Binder variants against flagellar FliJ

The target is the flagellar FliJ protein from Eubacteriales.

Target sequence: MAKFRYRMQNILDIKEKMENQAKTAYGMANAKLAAEQQKLQDILIRRAGYESKARELVSGSINVLEIRECRKAIDVLKSKQRSQMMNVHAAERDVELARKQLNEAMVERKTHEKLKEKAFEEFKQELLHEESKEIDELVSYTYHDNGQRS

Starting binder: SLRLQNARGRRGRHAEMVAAASRSLAEAQDELRRLPPSDTKGRRKNEKYKAHDEREIAMNRAIMARSERMIRELEREERELQ

The two are predicted to dock like this:
């Protein structure tokens, strides 16, 4: 009995590897984005705390040193916020690139699976044709060898 | 860095594809040398395999070349930050 063997199976196997690796890269990019977003949120929370403290300090007994130190902390956090916003945007771009690469890998793998399906259908049609041809030859031999009747 | 690691991984995957498609191409060329001219069905099938493999090689080599440029740029950036 003939067995179906897909000639391009090694190529399909690599396409599957490429899709799986792209899935992992997409997951890692999303984890990185979440981490950078958390860092930004931490900066915003710290800044809001110092801004609230600064409002309290100017409404009560005024201590010029405490106010000055609080404003210095706010200025440092504003600078850190701008830098961290850039890091978030870079991570967002990396997620989008990884998503596009995953989609491309999925399309490539699916395309090659369809080629395998077509090859299998062609194999089945060839097998049916050979069986039909063998039957016709057997009938012809039987009719010819046994002589004609009726 | 994550970007550099991913770029190197992508280049490696496309290099694997070139190697696999090159082996497949060699098999199709060997079969075409063995098949008699009268086996038009077998020859047509292997010409299709050859064409497919040649396209895979060309496409993956082009992607590798772009990936190599990206890797060199990312490596330069990391050196300048250190």
């Amino acid at each position: 009995m003939a067995k179906f063997r897909y000639r391009m199976q090694n190529i399909l196997d690599i396409k599957e590897k490429m899709e799986n690796q792209a899935k992992t890269a997409y997951g890692m990019a999303n984890a990185k984005l979440a981490a950078e977003q958390q860092k930004l949120q931490d900066i915003l929370i710290r800044r809001a705390g110092y801004e609230s403290k600064a409002r309290e300090l100017v409404s009560g007994s005024i201590n010029v040193l405490e106010i000055r130190e609080c404003r210095k902390a706010i200025d440092v956090l504003k600078s850190k916020q701008r830098s961290q916003m850039m890091n978030v945007h870079a991570a967002e771009r990396d997620v989008e690139l990884a998503r596009k690469q995953l989609n491309e890998a999925m399309v490539e793998r699916k395309t090659h699976e369809k080629l395998k399906e077509k090859a299998f259908e062609e194999f089945k049609q060839e097998l049916l044709h050979e069986e039909s041809k063998e039957i016709d030859e057997l009938v012809s031999y039987t009719y010819h060898d046994n002589g004609q009747r009726s | 860095s994550l970007r550099l690691q991913n770029a190197r991984g992508r280049r490696g995957r496309h290099a694997e594809m070139v190697a696999a498609a090159s082996r497949s191409l060699a098999e199709a060329q060997d079969e075409l040398r063995r098949l008699p001219p009268s086996d038009t069905k077998g020859r047509r099938k292997n010409e299709k395999y050859k064409a497919h493999d040649e396209r895979e090689i060309a496409m993956n080599r082009a992607i590798m070349a772009r990936s190599e440029r990206m890797i060199r740029e990312l490596e330069r950036e990391e050196r300048e930050l250190q």

All structures and effects on binding here are computed predictions, not measurements.

The E16N variant is predicted to lose much of its affinity relative to the starting binder, our first reference. In the binder's first helix, E16 only grazes target I14 and K17, yet with the shorter, neutral asparagine the binder cannot be placed reliably. Losing a negative charge near that lysine may matter, though such light contacts hardly explain so large a drop.

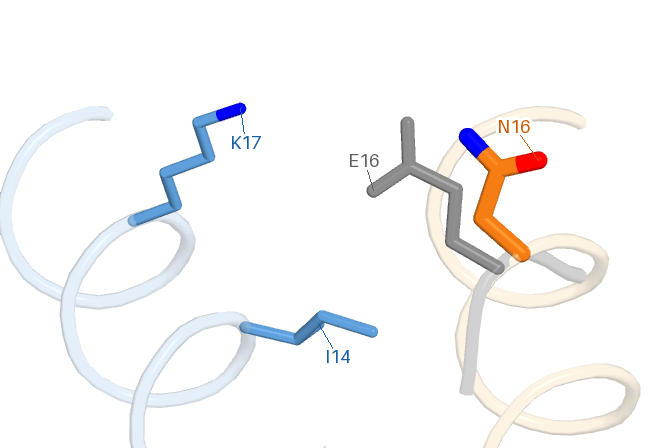
E16N beside target I14 and K17, with the old side chain gray, the new one orange and target residues blue. The close-ups each come from a single predicted structure, whose polar contacts are dashed; the discussion ignores those that don't recur across predictions.

Computationally, the binder carrying A21M binds far less favorably than the reference. A21, also in the first helix, brushes target I11, and with methionine no dependable binding arrangement emerges. There may be too little room for a long side chain.

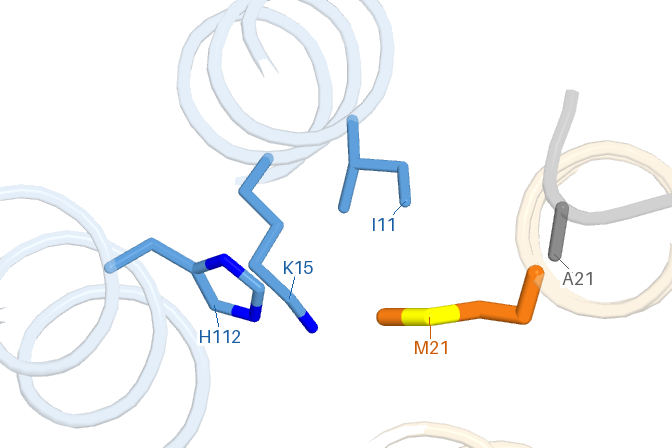
A21M with target I11, K15 and H112.

Variant M17L shows a predicted gain in affinity and becomes the reference. In the first helix, methionine lies against target I11, I14 and K15, whereas leucine rests on I14 and M18. Its compact, branched shape may suit this nonpolar patch. Elsewhere, target R7 trades bonds with binder S24 and D53 for hydrogen bonds with E27 and N46, and binder H52 meets target L115.

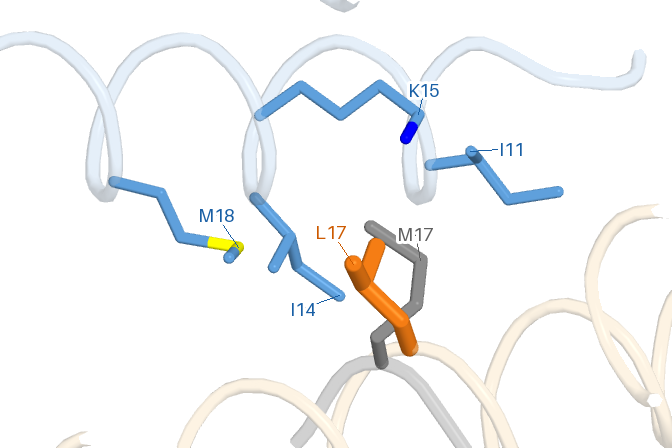
M17L with target I11, I14, K15 and M18.

The E16L mutation compromises predicted affinity and is dropped. Binder E16 now rests against target I14, which leucine scarcely reaches despite being hydrophobic. Both replacements at this position remove the acid, suggesting that its charge is useful near target K17.

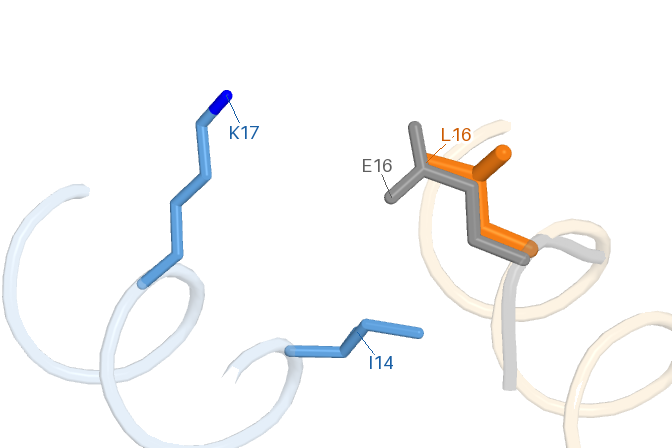
E16L with target I14 and K17.

The Y49F variant is expected to lose affinity, so the reference stands. Either ring, projecting from the binder's second helix, lies against target R7 and M8, so the direct contacts do not explain the loss. Target R7 does, however, switch back from binder E27 and N46 to S24 and D53.

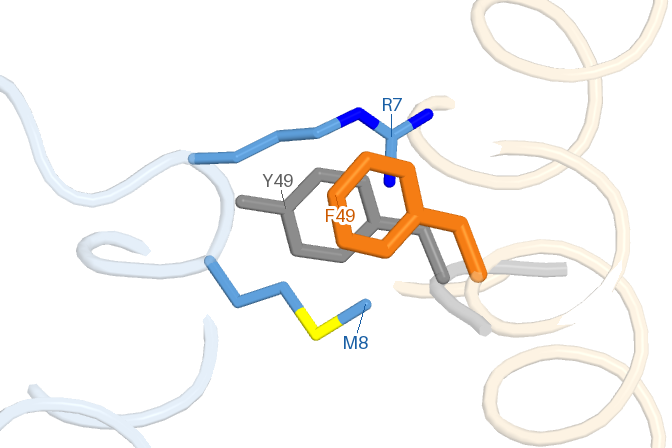
Y49F with target R7 and M8.

As modelled, the binder carrying K41R+Y49F binds less favorably than the reference, and neither mutation is kept. Binder loop residue K41 touches target E126, while arginine finds no stable partner. Binder F49 keeps the contact with target R7 but loses M8. Since Y49F is unfavorable alone, the loss cannot simply be assigned to K41R.

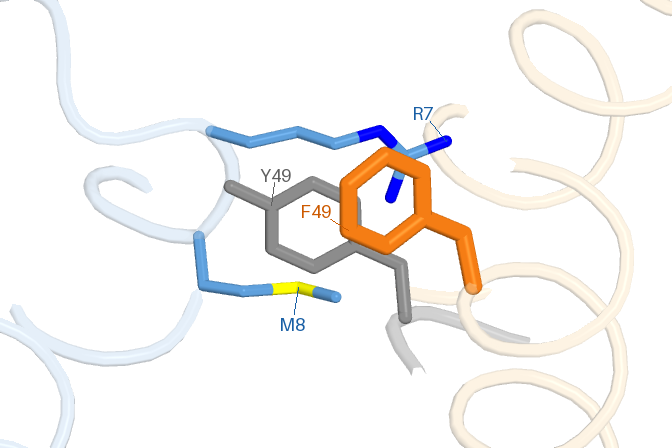
Y49F, from K41R+Y49F, with target R7 and M8.

Variant R13L brings a computed gain in affinity and joins M17L in the reference. In the first helix, arginine touches target M18 and hydrogen-bonds to Q21; leucine nestles against K17, M18 and Q21. It may better cover the methionine and the carbon portions of its polar neighbors. The binder also shifts: its N6, E31 and K48 gain bonds to target Q101, R7 and E126, respectively, while its E27 and K45 lose theirs to R7 and E126.

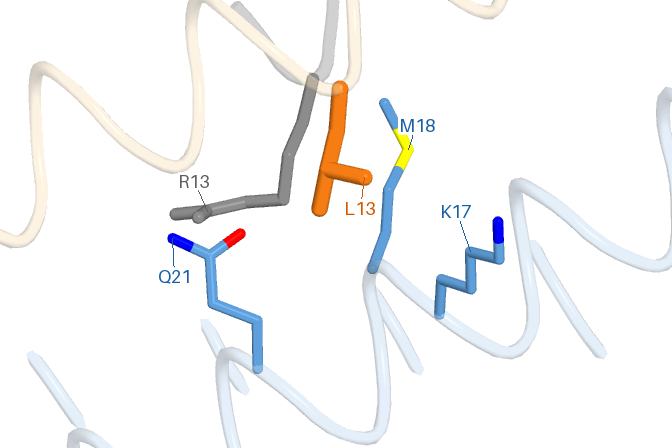
R13L with target K17, M18 and Q21.

The N60F+R66H mutations leave predicted affinity about the same and are not kept. In the second helix, N60 skims target M8 and I11, while phenylalanine presses against both and R7. Histidine gives up binder R66's salt bridge to target E108, but also relieves its closeness to the like-charged target K15. These effects may offset one another.

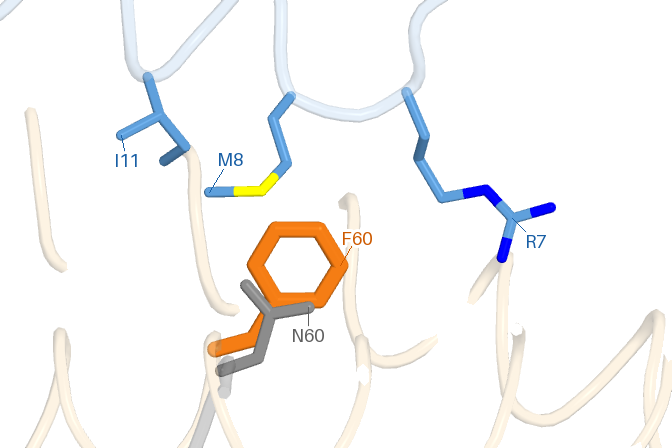
N60F with target R7, M8 and I11.

The K45R+R66N variant is predicted to roughly match the reference, which stays. Both second-helix positions lose stable contact, removing salt bridges from binder K45 to target E130 and from binder R66 to target E108. Neither bridge appears essential.

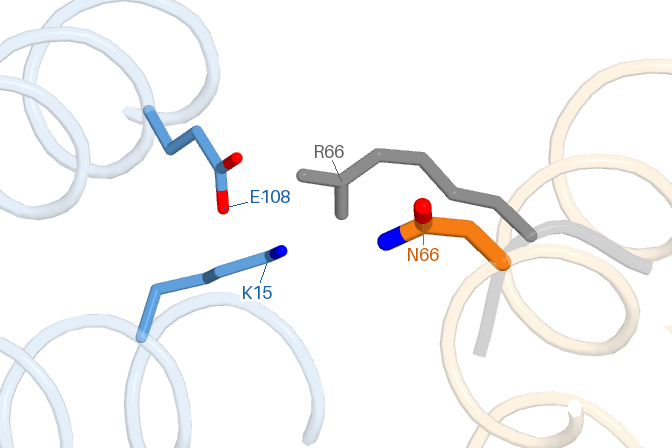
R66N with target K15 and E108.

Computationally, the binder carrying S24N+Y49E binds more favorably and becomes the reference. Binder S24 only grazes target R7, whereas the longer asparagine hydrogen-bonds to target N10. Binder Y49 by now has no lasting contact, and glutamate lightly touches target R7, whose positive charge may suit it. Binder E16 and L17 also gain packing against target I14 and K15, respectively. Either mutation, or both, could be responsible.

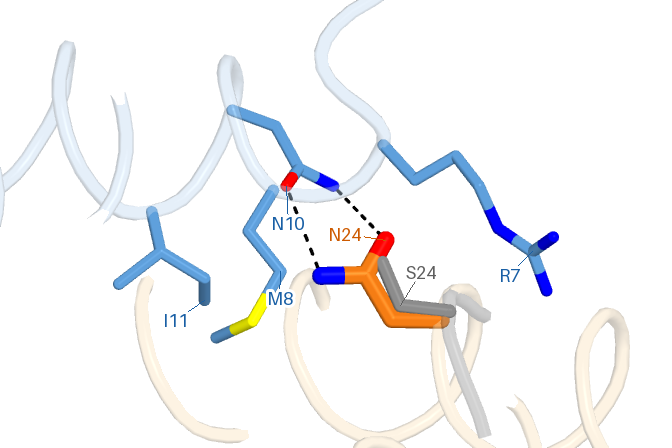
S24N with target R7, M8, N10 and I11.

Variant L17Y+A28L shows a large predicted loss in affinity and is discarded. Binder Y17 touches the same target residues as leucine (I11, I14, K15 and M18), and L28, further along the first helix, meets target R7 more fully than alanine does. However, binder L2, N6 and G9 lose contacts with target K32, Q101 and Q21. Added bulk at either site may lever the start of the helix away.

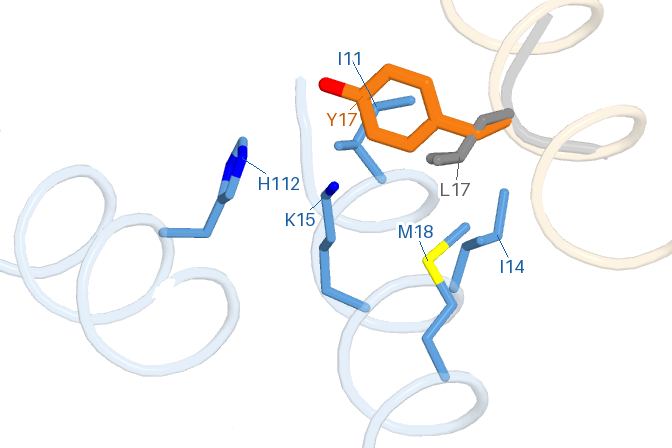
L17Y with target I11, I14, K15, M18 and H112.

The L2A+N24S mutations weaken modelled binding, so the reference holds. Near the start of the first helix, L2 lies against target M28 and K32, while alanine only skims M28. Serine at binder position 24 forfeits the hydrogen bond to target N10, and binder R3, N6 and G9 also lose contacts. Both shortened side chains plausibly contribute, but their effects cannot be separated.

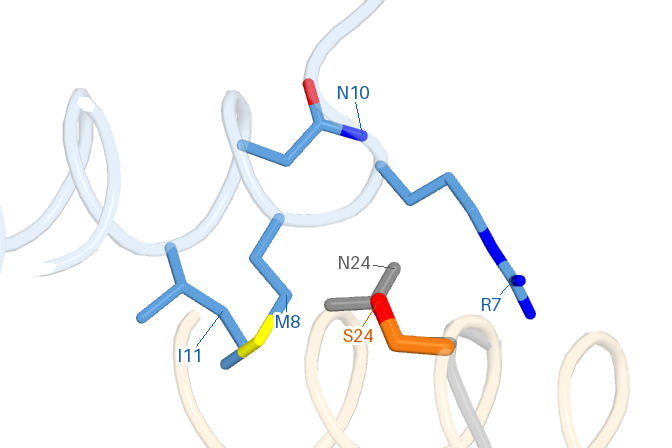
N24S with target R7, M8, N10 and I11.

The E31Q variant is expected to keep about the same affinity and is not adopted. The salt bridge from this first-helix position to target R7 becomes a hydrogen bond, so a neutral polar partner seems sufficient.

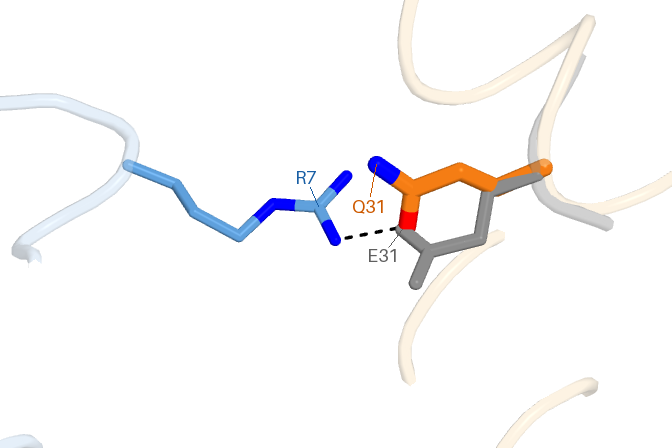
E31Q with target R7.

As modelled, the binder carrying K48R binds comparably to the reference, which remains. Neither side chain at this second-helix position holds a contact with the target, consistent with the lack of effect.

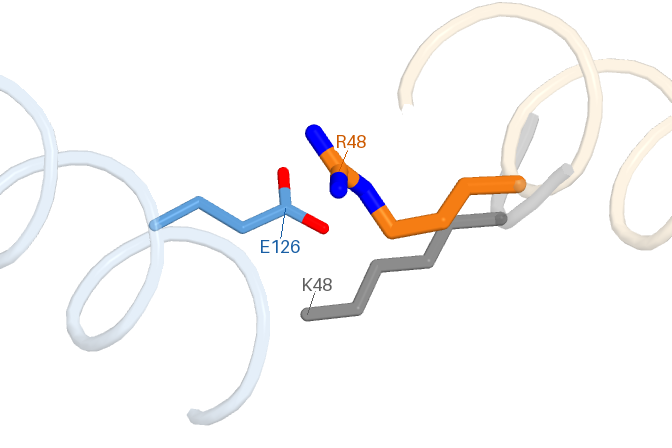
K48R with target E126.

Variant R55N shows essentially no change in computed affinity and is set aside. This second-helix position has no lasting target partner before or after, so its charge appears dispensable.

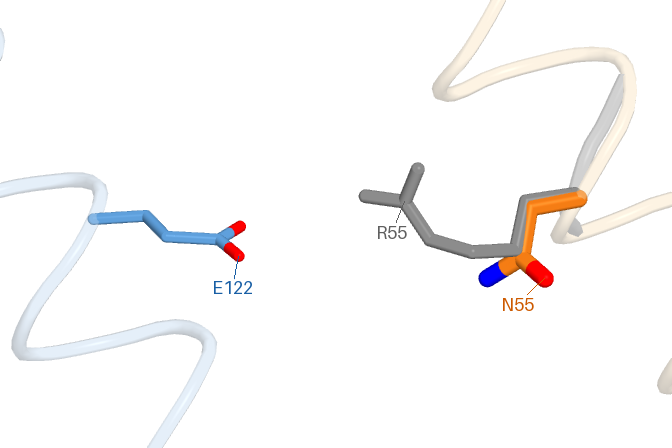
R55N with target E122.

The G9N+L13W mutations roughly preserve predicted affinity and are not carried forward. In the first helix, asparagine replaces G9's backbone hydrogen bond to target Q21 with packing. Tryptophan keeps L13's contacts with target K17 and M18 but loses Q21, and binder E16 disengages from target I14 and K17. The larger side chains seem to trade contacts without net benefit.

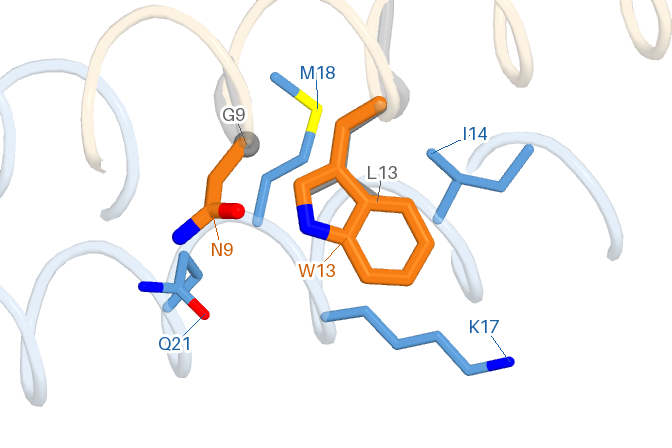
G9N+L13W with target I14, K17, M18 and Q21.

The D39R variant is predicted to retain similar affinity, leaving the reference unchanged. Neither residue in this binder loop engages the target consistently, which probably explains why reversing the charge matters little.

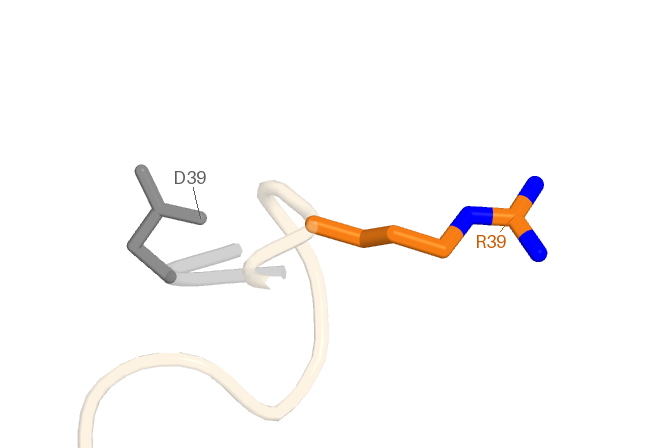
D39R, with the old binder overlaid on the new pose and no target residue near enough to draw.

Computationally, the binder carrying E56F+R66G binds about as well as the reference and does not replace it. In the second helix, phenylalanine loses E56's salt bridge to target R7 but still lies against it and adds target M8. Glycine removes both binder R66's attraction to target E108 and its likely repulsion from target K15. Gains and losses may balance.

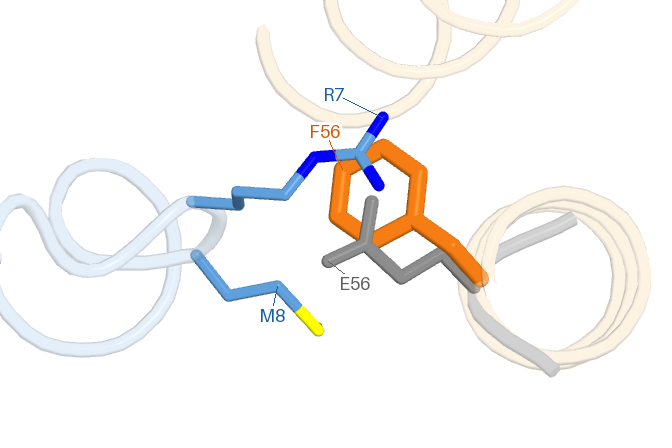
E56F with target R7 and M8.

The best design overall carries R13L+M17L+S24N+Y49E. It is predicted to bind far better than the starting binder, with a confidently modelled interface.

Final binder: SLRLQNARGRRGLHAELVAAASRNLAEAQDELRRLPPSDTKGRRKNEKEKAHDEREIAMNRAIMARSERMIRELEREERELQ

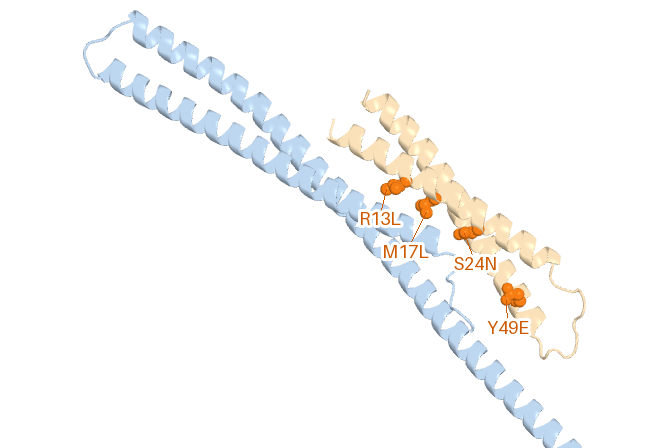
The final complex, with the target pale blue, the binder pale orange and side chains that differ from the start as orange spheres.

The predictions favor a binder whose first helix lays medium-sized hydrophobic side chains along the target's helical surface: leucine at 13 against target K17, M18 and Q21, and leucine at 17 against target I11, I14, K15 and M18. Between them, binder position 16 favors glutamate, which pairs with target K17. Paired mutations give less direct support for binder L2 against target M28 and K32, binder N24 bonding to target N10, and binder E49 near target R7. That arginine also forms salt bridges with binder E31, D53 and E56, although the charge at 31 or 56 appears replaceable.

The predictions argue against replacing binder E16 with asparagine or leucine, enlarging A21 to methionine, introducing Y49F, or making the paired changes L17Y+A28L and L2A+N24S. The changes tried at binder positions 39, 45, 48, 55 and 66, alone or in pairs, offer no expected gain.